# Substitutions in a minibinder against D-alanyl carrier protein

Our target was the D-alanyl carrier protein from Eubacteriales.

Target sequence: MQEKLIDILERICEDEVVREDLDLDLFEAGLLDSLGFTELLVDIEDTFGIVISPSEVEREEMATANKILALLAERG

Starting binder sequence: SNPPPNSPAGIKQRLVAAKKKLVNLQKRLRYRQRKDRELEKQGPSAAVARMGKASRELIALLKAFIPEYKVLIAELEAA

The two are predicted to dock like this:
Amino acid sequence: MQEKLIDILERICEDEVVREDLDLDLFEAGLLDSLGFTELLVDIEDTFGIVISPSEVEREEMATANKILALLAERG
Amino acid sequence: SNPPPNSPAGIKQRLVAAKKKLVNLQKRLRYRQRKDRELEKQGPSAAVARMGKASRELIALLKAFIPEYKVLIAELEAA
Repeated sequence: MQEKLIDILERICEDEVVREDLDLDLFEAGLLDSLGFTELLVDIEDTFGIVISPSEVEREEMATANKILALLAERG
Repeated sequence: SNPPPNSPAGIKQRLVAAKKKLVNLQKRLRYRQRKDRELEKQGPSAAVARMGKASRELIALLKAFIPEYKVLIAELEAA
């Protein structure tokens, strides 16, 4: 789960820092925006089969790799 | 700290960032188009419909952003 999620994030953000700091706030760092967030939700469903609607989560709940992993573990 | 955005150093920094972003957007577009074709090979389902709709919207947005970055790069190169 973790390696696949980090691969998704690195593809969208195109920055290896997402592998180095799993607590980095991706929105505040400028690595993730609304477009990238939508790509993330699609790729999460495609990879893990987990459906996350944009309306069901606050952006802050998915702002770091560790927060996304915690959400996926809860939903998985 | 970052140089002033309209200084020569700031313009150079913005140009490097814009070129990197353009390459990133082009890679993301090609990836989305490939995933969309893969979804079209699957039979109909709620998941395919949901992901297909989202995929086509993403493709449209990526296609819209790419020319904006090309214009920005041209403006920064002329500055």

Every structure and binding outcome that follows was predicted by computation, and none was measured.

## 1. Leu58Lys

The Leu58Lys form of the binder was predicted to grip the target far less tightly than its parent, meaning the best design so far. On the binder's second helix, Leu58 had rested against target Thr38, Glu39 and Val42. With lysine, no reliable binding arrangement emerged, probably because partly burying a charge cost more than the nearby glutamate could repay.

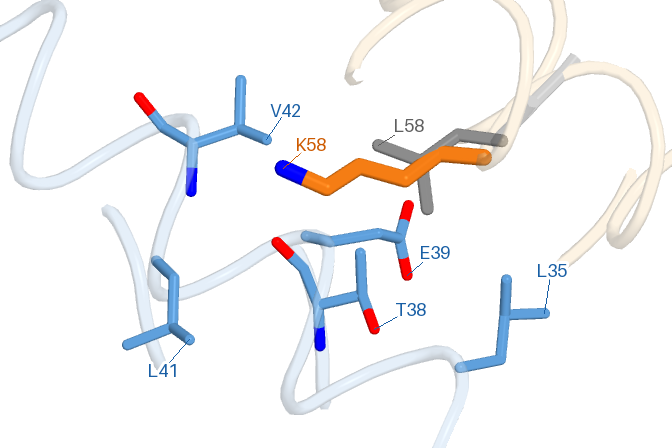
Leu58Lys laid onto the parent's pose, with the old side chain gray, the new one orange, and target Leu35, Thr38, Glu39, Leu41 and Val42 blue. Only one of the repeated predictions is pictured each time, with dashes for its possible hydrogen bonds; the text goes by what most predictions agree on, which may be fewer bonds.

## 2. Leu62Phe

Relative to the parent, Leu62Phe gave a predicted equivalent binder. One turn along the helix, Leu62 had touched target Leu35. The phenylalanine met target Thr38 and Val42 instead, and the binder sat differently. The new arrangement offered no advantage, so the parent stayed.

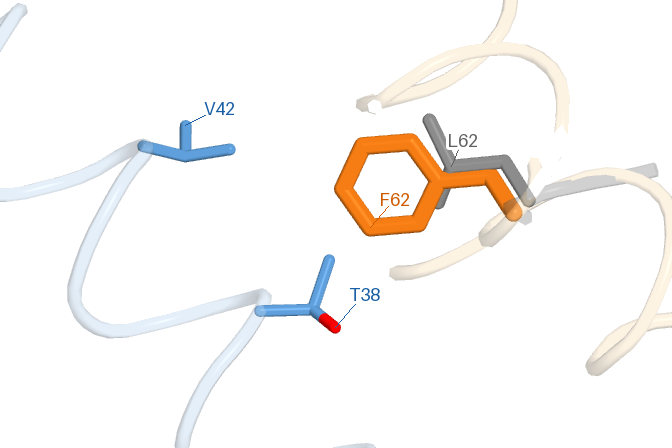
Leu62Phe beside target Thr38 and Val42, with the parent laid onto the new pose.

## 3. Ala54Met

With Ala54Met, the binder was expected to grip about the same. Ala54, on helix 2, had only grazed target Val42, whereas the longer methionine settled against it. So an added hydrophobic contact did not automatically help, and alanine remained.

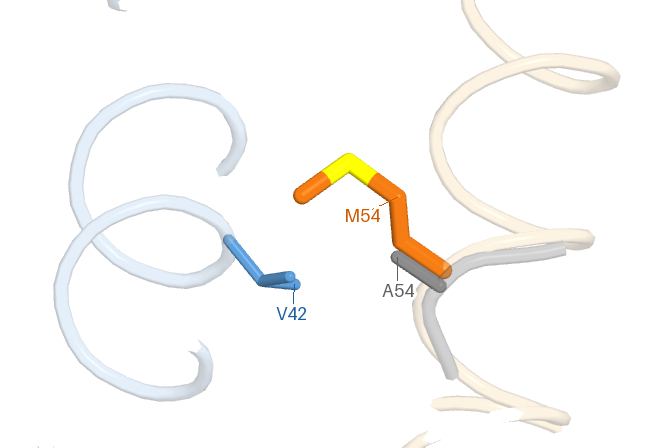
Ala54Met beside target Val42.

## 4. Val16Ala

The Val16Ala mutant was predicted to hold the target just as tightly. Neither side chain at this helix 1 position kept in contact with the target, which plausibly explained the indifference. The substitution was not kept.

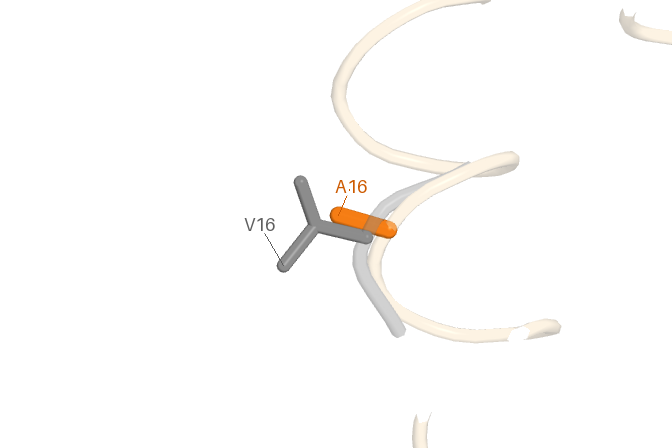
Val16Ala, with no target residue near enough to draw.

## 5. Arg50Tyr

Compared with the parent, Arg50Tyr made a poorer binder in the prediction. Arg50, on helix 2, had formed a salt bridge with target Glu45 and leaned on target Val51. The mutant could not be placed with confidence and was dropped. The cause could have been the missing charge or the rigid new ring, and this mutant alone could not tell us which.

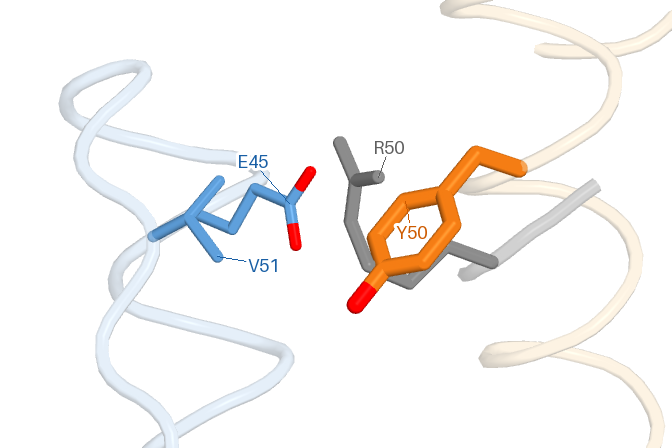
Arg50Tyr with target Glu45 and Val51.

## 6. Tyr31Lys + Phe65Lys + Val71Ala

With Tyr31Lys + Phe65Lys + Val71Ala, the modelled grip was worse. On helix 1, Tyr31 had lain against target Arg11 and hydrogen-bonded to it. Lys31 gained a salt bridge to target Asp43, but put a positive charge beside that arginine. On helix 2, Lys65 only brushed target Leu35, where phenylalanine had packed, and position 71 had no lasting contact either way.

Elsewhere, binder Asn24 and Lys27 lost their polar links to target Glu14, and binder Leu58 left target Thr38. In exchange, Asn24 bonded to the backbone of target Arg11, and binder Arg28 pressed against target Glu39. Charge repulsion may have contributed, but no single substitution could be blamed, and the parent stood.

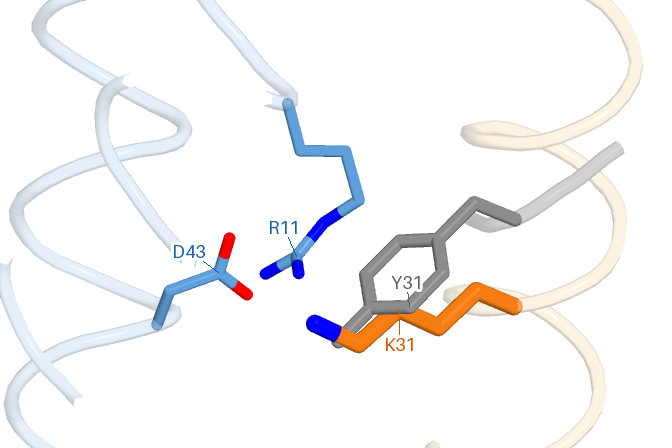
Tyr31Lys with target Arg11 and Asp43.

## 7. Leu58Tyr

The Leu58Tyr form was computed to grip far less tightly. Leucine's fit against target Thr38, Glu39 and Val42 gave way to an uncertain complex, and the mutant was discarded. Either the broad ring or its polar hydroxyl might have been hard to accommodate.

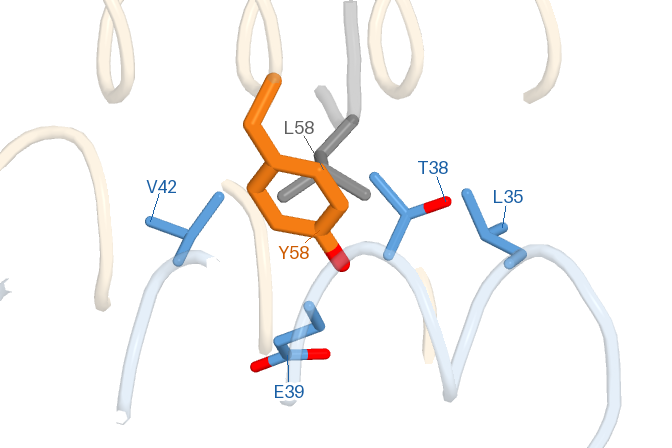
Leu58Tyr with target Leu35, Thr38, Glu39 and Val42.

## 8. Leu58Phe

Against the parent, Leu58Phe made a far poorer predicted binder. Again, no dependable arrangement replaced leucine's contacts with target Thr38, Glu39 and Val42. Notice that this ring carried neither charge nor hydroxyl, so being hydrophobic was not enough. The site seemed to need something of leucine's size and branched shape, and leucine stayed.

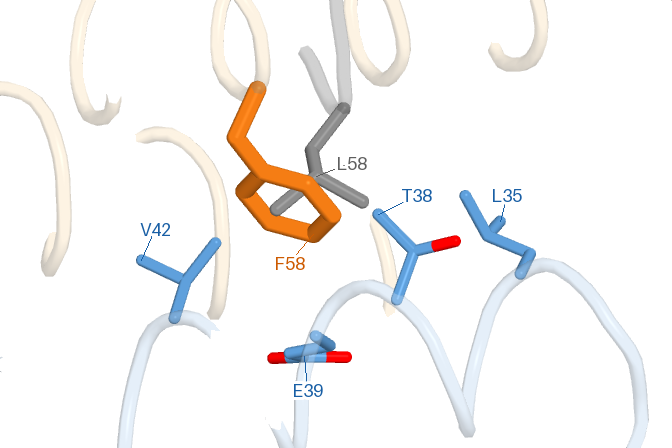
Leu58Phe with target Leu35, Thr38, Glu39 and Val42.

## 9. Arg50Ala

With Arg50Ala, the predicted grip was about the same, and the parent was retained. Alanine gave up the contacts with target Glu45 and Val51, and binder Leu58 slipped off target Thr38. Perhaps in compensation, binder Lys21 and Arg32 formed salt bridges with target Asp33 and Asp46 respectively, while binder Arg28 packed against target Glu39.

Now think back to Arg50Tyr. Since the arginine proved dispensable, that setback more likely came from adding the tyrosine.

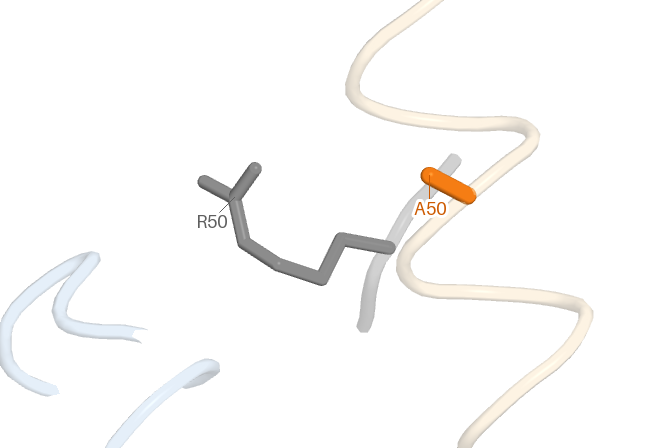
Arg50Ala, with the parent laid onto the new pose and no target residue close enough to draw.

## 10. Leu61Met

The Leu61Met form was modelled as gripping just as tightly. Both side chains reached from helix 2 to target Leu35, suggesting that a flexible hydrophobic residue of similar size could do the same job. The parent kept its leucine.

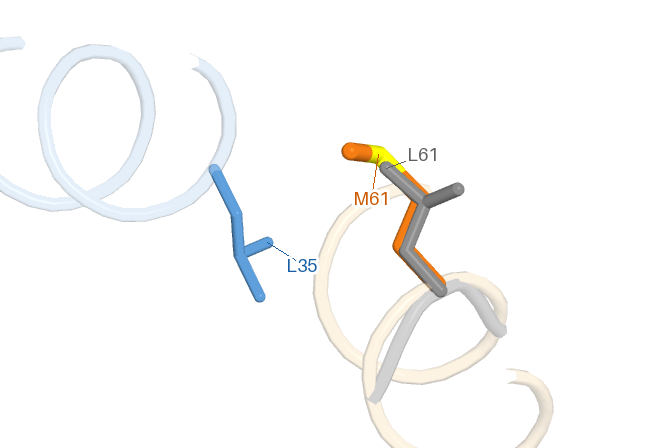
Leu61Met beside target Leu35.

## 11. Lys21His

Relative to the parent, Lys21His left predicted binding equivalent. Lys21, on helix 1, had only skimmed target Asp33, and histidine made no persistent contact. There was apparently little to lose, and the substitution was not carried forward.

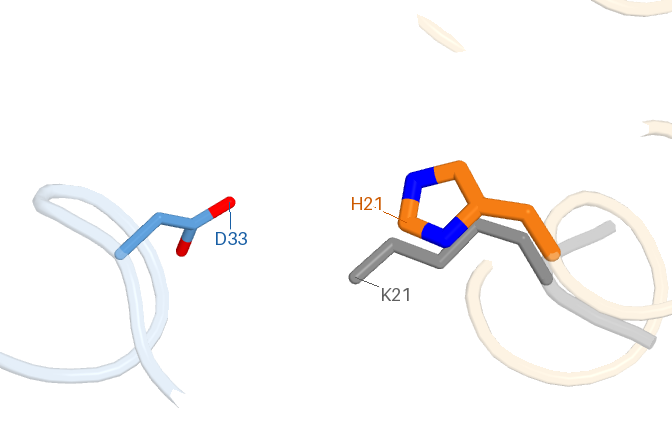
Lys21His with target Asp33.

## 12. Arg28Met + Arg32Tyr + Leu58Gln

With Arg28Met + Arg32Tyr + Leu58Gln, the binder was predicted to grip far worse. The helix 1 arginines had formed salt bridges, Arg28 with target Glu39 and Arg32 with target Asp43. Both charges disappeared, and a polar amide replaced the leucine beside target Val42. The mutant had no trustworthy placement and was set aside. You might suspect position 58, given its history, but the effects could not be separated.

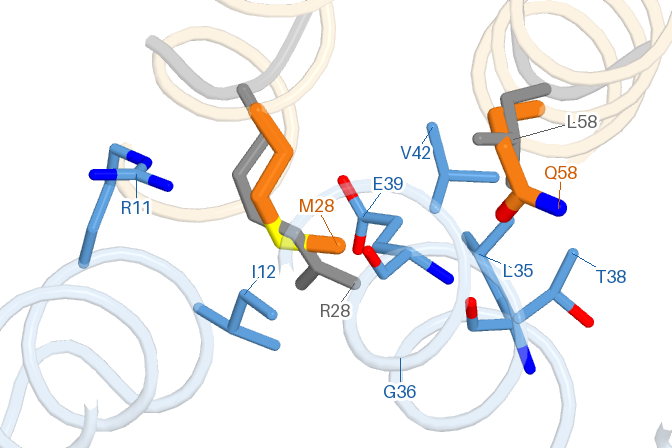
Arg28Met + Leu58Gln laid onto the parent's pose, with target residues including Ile12, Thr38, Glu39 and Val42.

## 13. Ala47Tyr

The Ala47Tyr form was predicted to grip the target more tightly. Ala47, on helix 2, had scarcely reached target Glu45, while tyrosine lay against it. A glutamate has a short hydrocarbon stretch behind its charge, and the ring may have made use of that surface. This mutant became the parent.

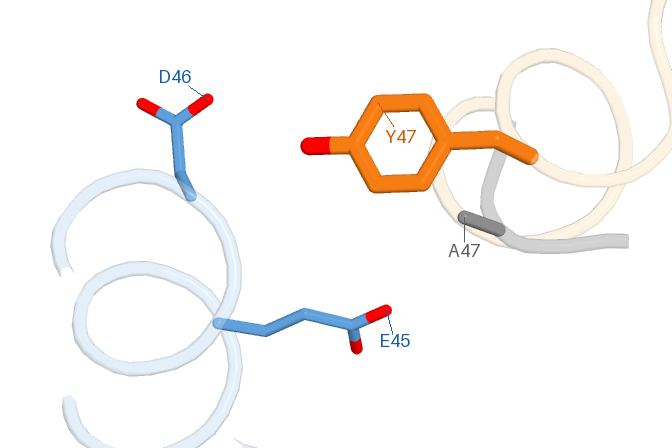
Ala47Tyr with target Glu45 and Asp46.

## 14. Arg32Gln + Ser55Tyr + Phe65Glu

Relative to that new parent, Arg32Gln + Ser55Tyr + Phe65Glu made a better predicted binder. Binder position 32 traded its salt bridge with target Asp43 for hydrogen bonds to target Glu39 and Asp43. On helix 2, Ser55 had made no lasting contact, but Tyr55 covered target Val42 and hydrogen-bonded to target Asp46, a pairing suited to a ring tipped with a hydroxyl. Binder Glu65 kept phenylalanine's contact with target Leu35, although its charge sat near the similarly negative target Asp33.

Meanwhile, binder Arg28 settled against target Glu39, and binder Leu58 lost touch with target Thr38. All three substitutions went forward, with the credit belonging to the set.

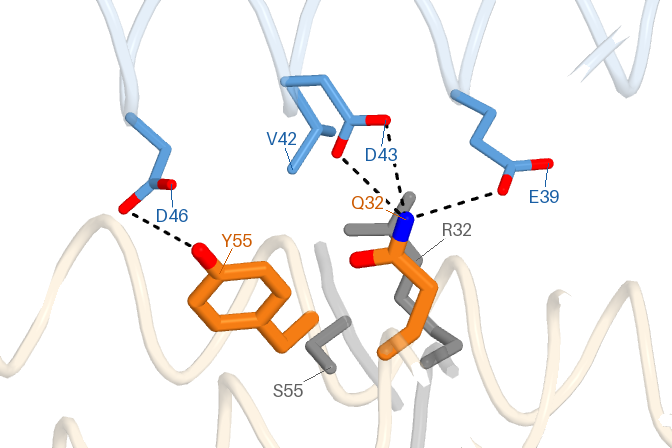
Arg32Gln + Ser55Tyr with target Glu39, Val42, Asp43 and Asp46.

## 15. Gln32Arg

With Gln32Arg, the computed grip was worse. This reversal isolated one member of the previous set. Arginine recovered its salt bridge to target Asp43 but lacked glutamine's hydrogen bond to target Glu39. Binder Arg28 also stopped packing against that glutamate, though binder Leu58 regained target Thr38.

So even beside acidic residues, the neutral amide was preferred, perhaps because it engaged both Glu39 and Asp43. Gln32 stayed.

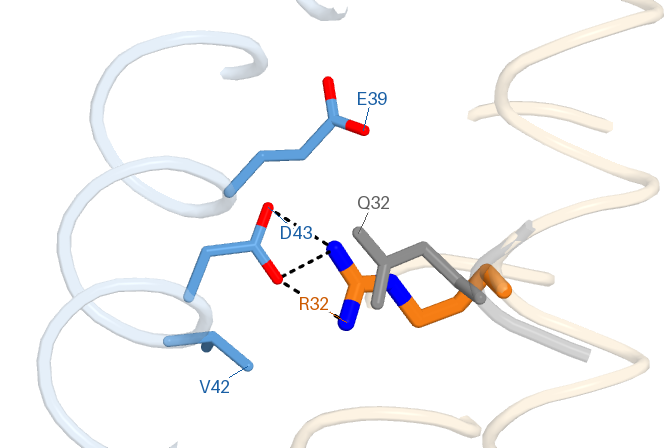
Gln32Arg with target Glu39, Val42 and Asp43.

## 16. Asp36Tyr

The Asp36Tyr form was predicted to hold the target more tightly, and it was kept. Neither residue at this helix 1 position touched the target consistently, so the contacts did not explain the gain. Removing a negative charge from a binder facing an acidic surface was one possible reason.

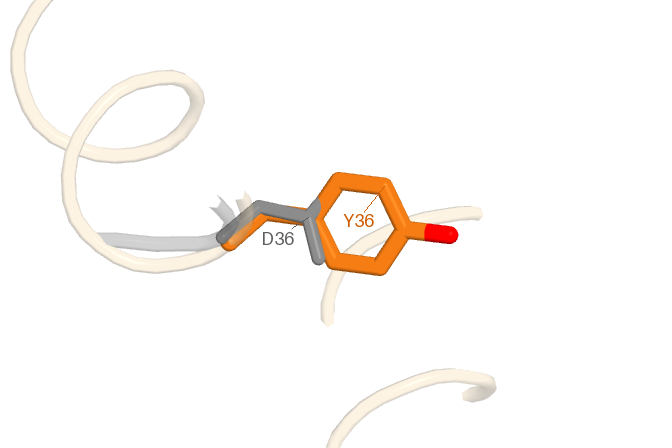
Asp36Tyr, with no target residue near enough to draw.

## What the predictions favored

The best design carried Arg32Gln + Asp36Tyr + Ala47Tyr + Ser55Tyr + Phe65Glu. It was predicted to bind far better than the start, with a confidently modelled interface.

Final binder sequence: SNPPPNSPAGIKQRLVAAKKKLVNLQKRLRYQQRKYRELEKQGPSAYVARMGKAYRELIALLKAEIPEYKVLIAELEAA

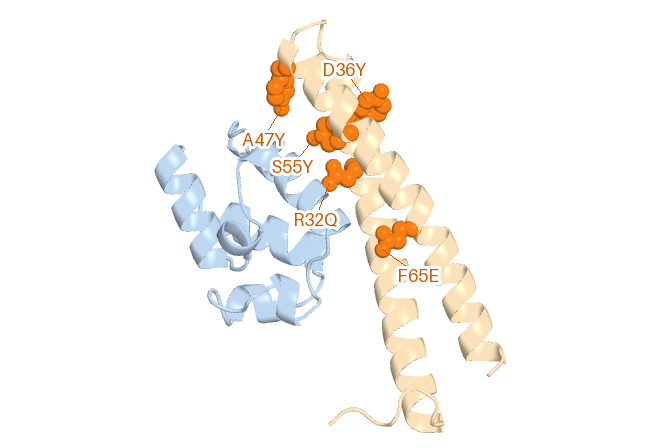
The whole final complex, with the target pale blue, the binder pale orange, and side chains that differ from the start as orange spheres.

So what did this target want? Along binder helix 1, the predictions favored a polar face: Asn24 and Lys27 at target Glu14, Tyr31 at target Arg11, and positive Arg28 and Lys35 at target Glu39 and Asp46. None of these was varied alone. The direct evidence was at binder position 32, where glutamine beat arginine.

Along helix 2, they favored hydrophobic packing, above all Leu58 against target Glu39 and Val42. Binder Met51 lay against target Glu45 and Asp46, and binder Leu61 and Leu62 met target Leu35, with methionine tolerated at 61. Tyrosine helped at binder positions 36 and 47, though neither was a steady contact in the final complex. Binder Tyr55 spanned target Val42 and Asp46 but, like Glu65, was judged only in combination.

The predictions argued against lysine or aromatic rings at binder position 58, tyrosine at 50, and the combinations containing Tyr31Lys or Leu58Gln. On this acidic surface, a side chain's fit appeared to matter more than simply offering a positive charge.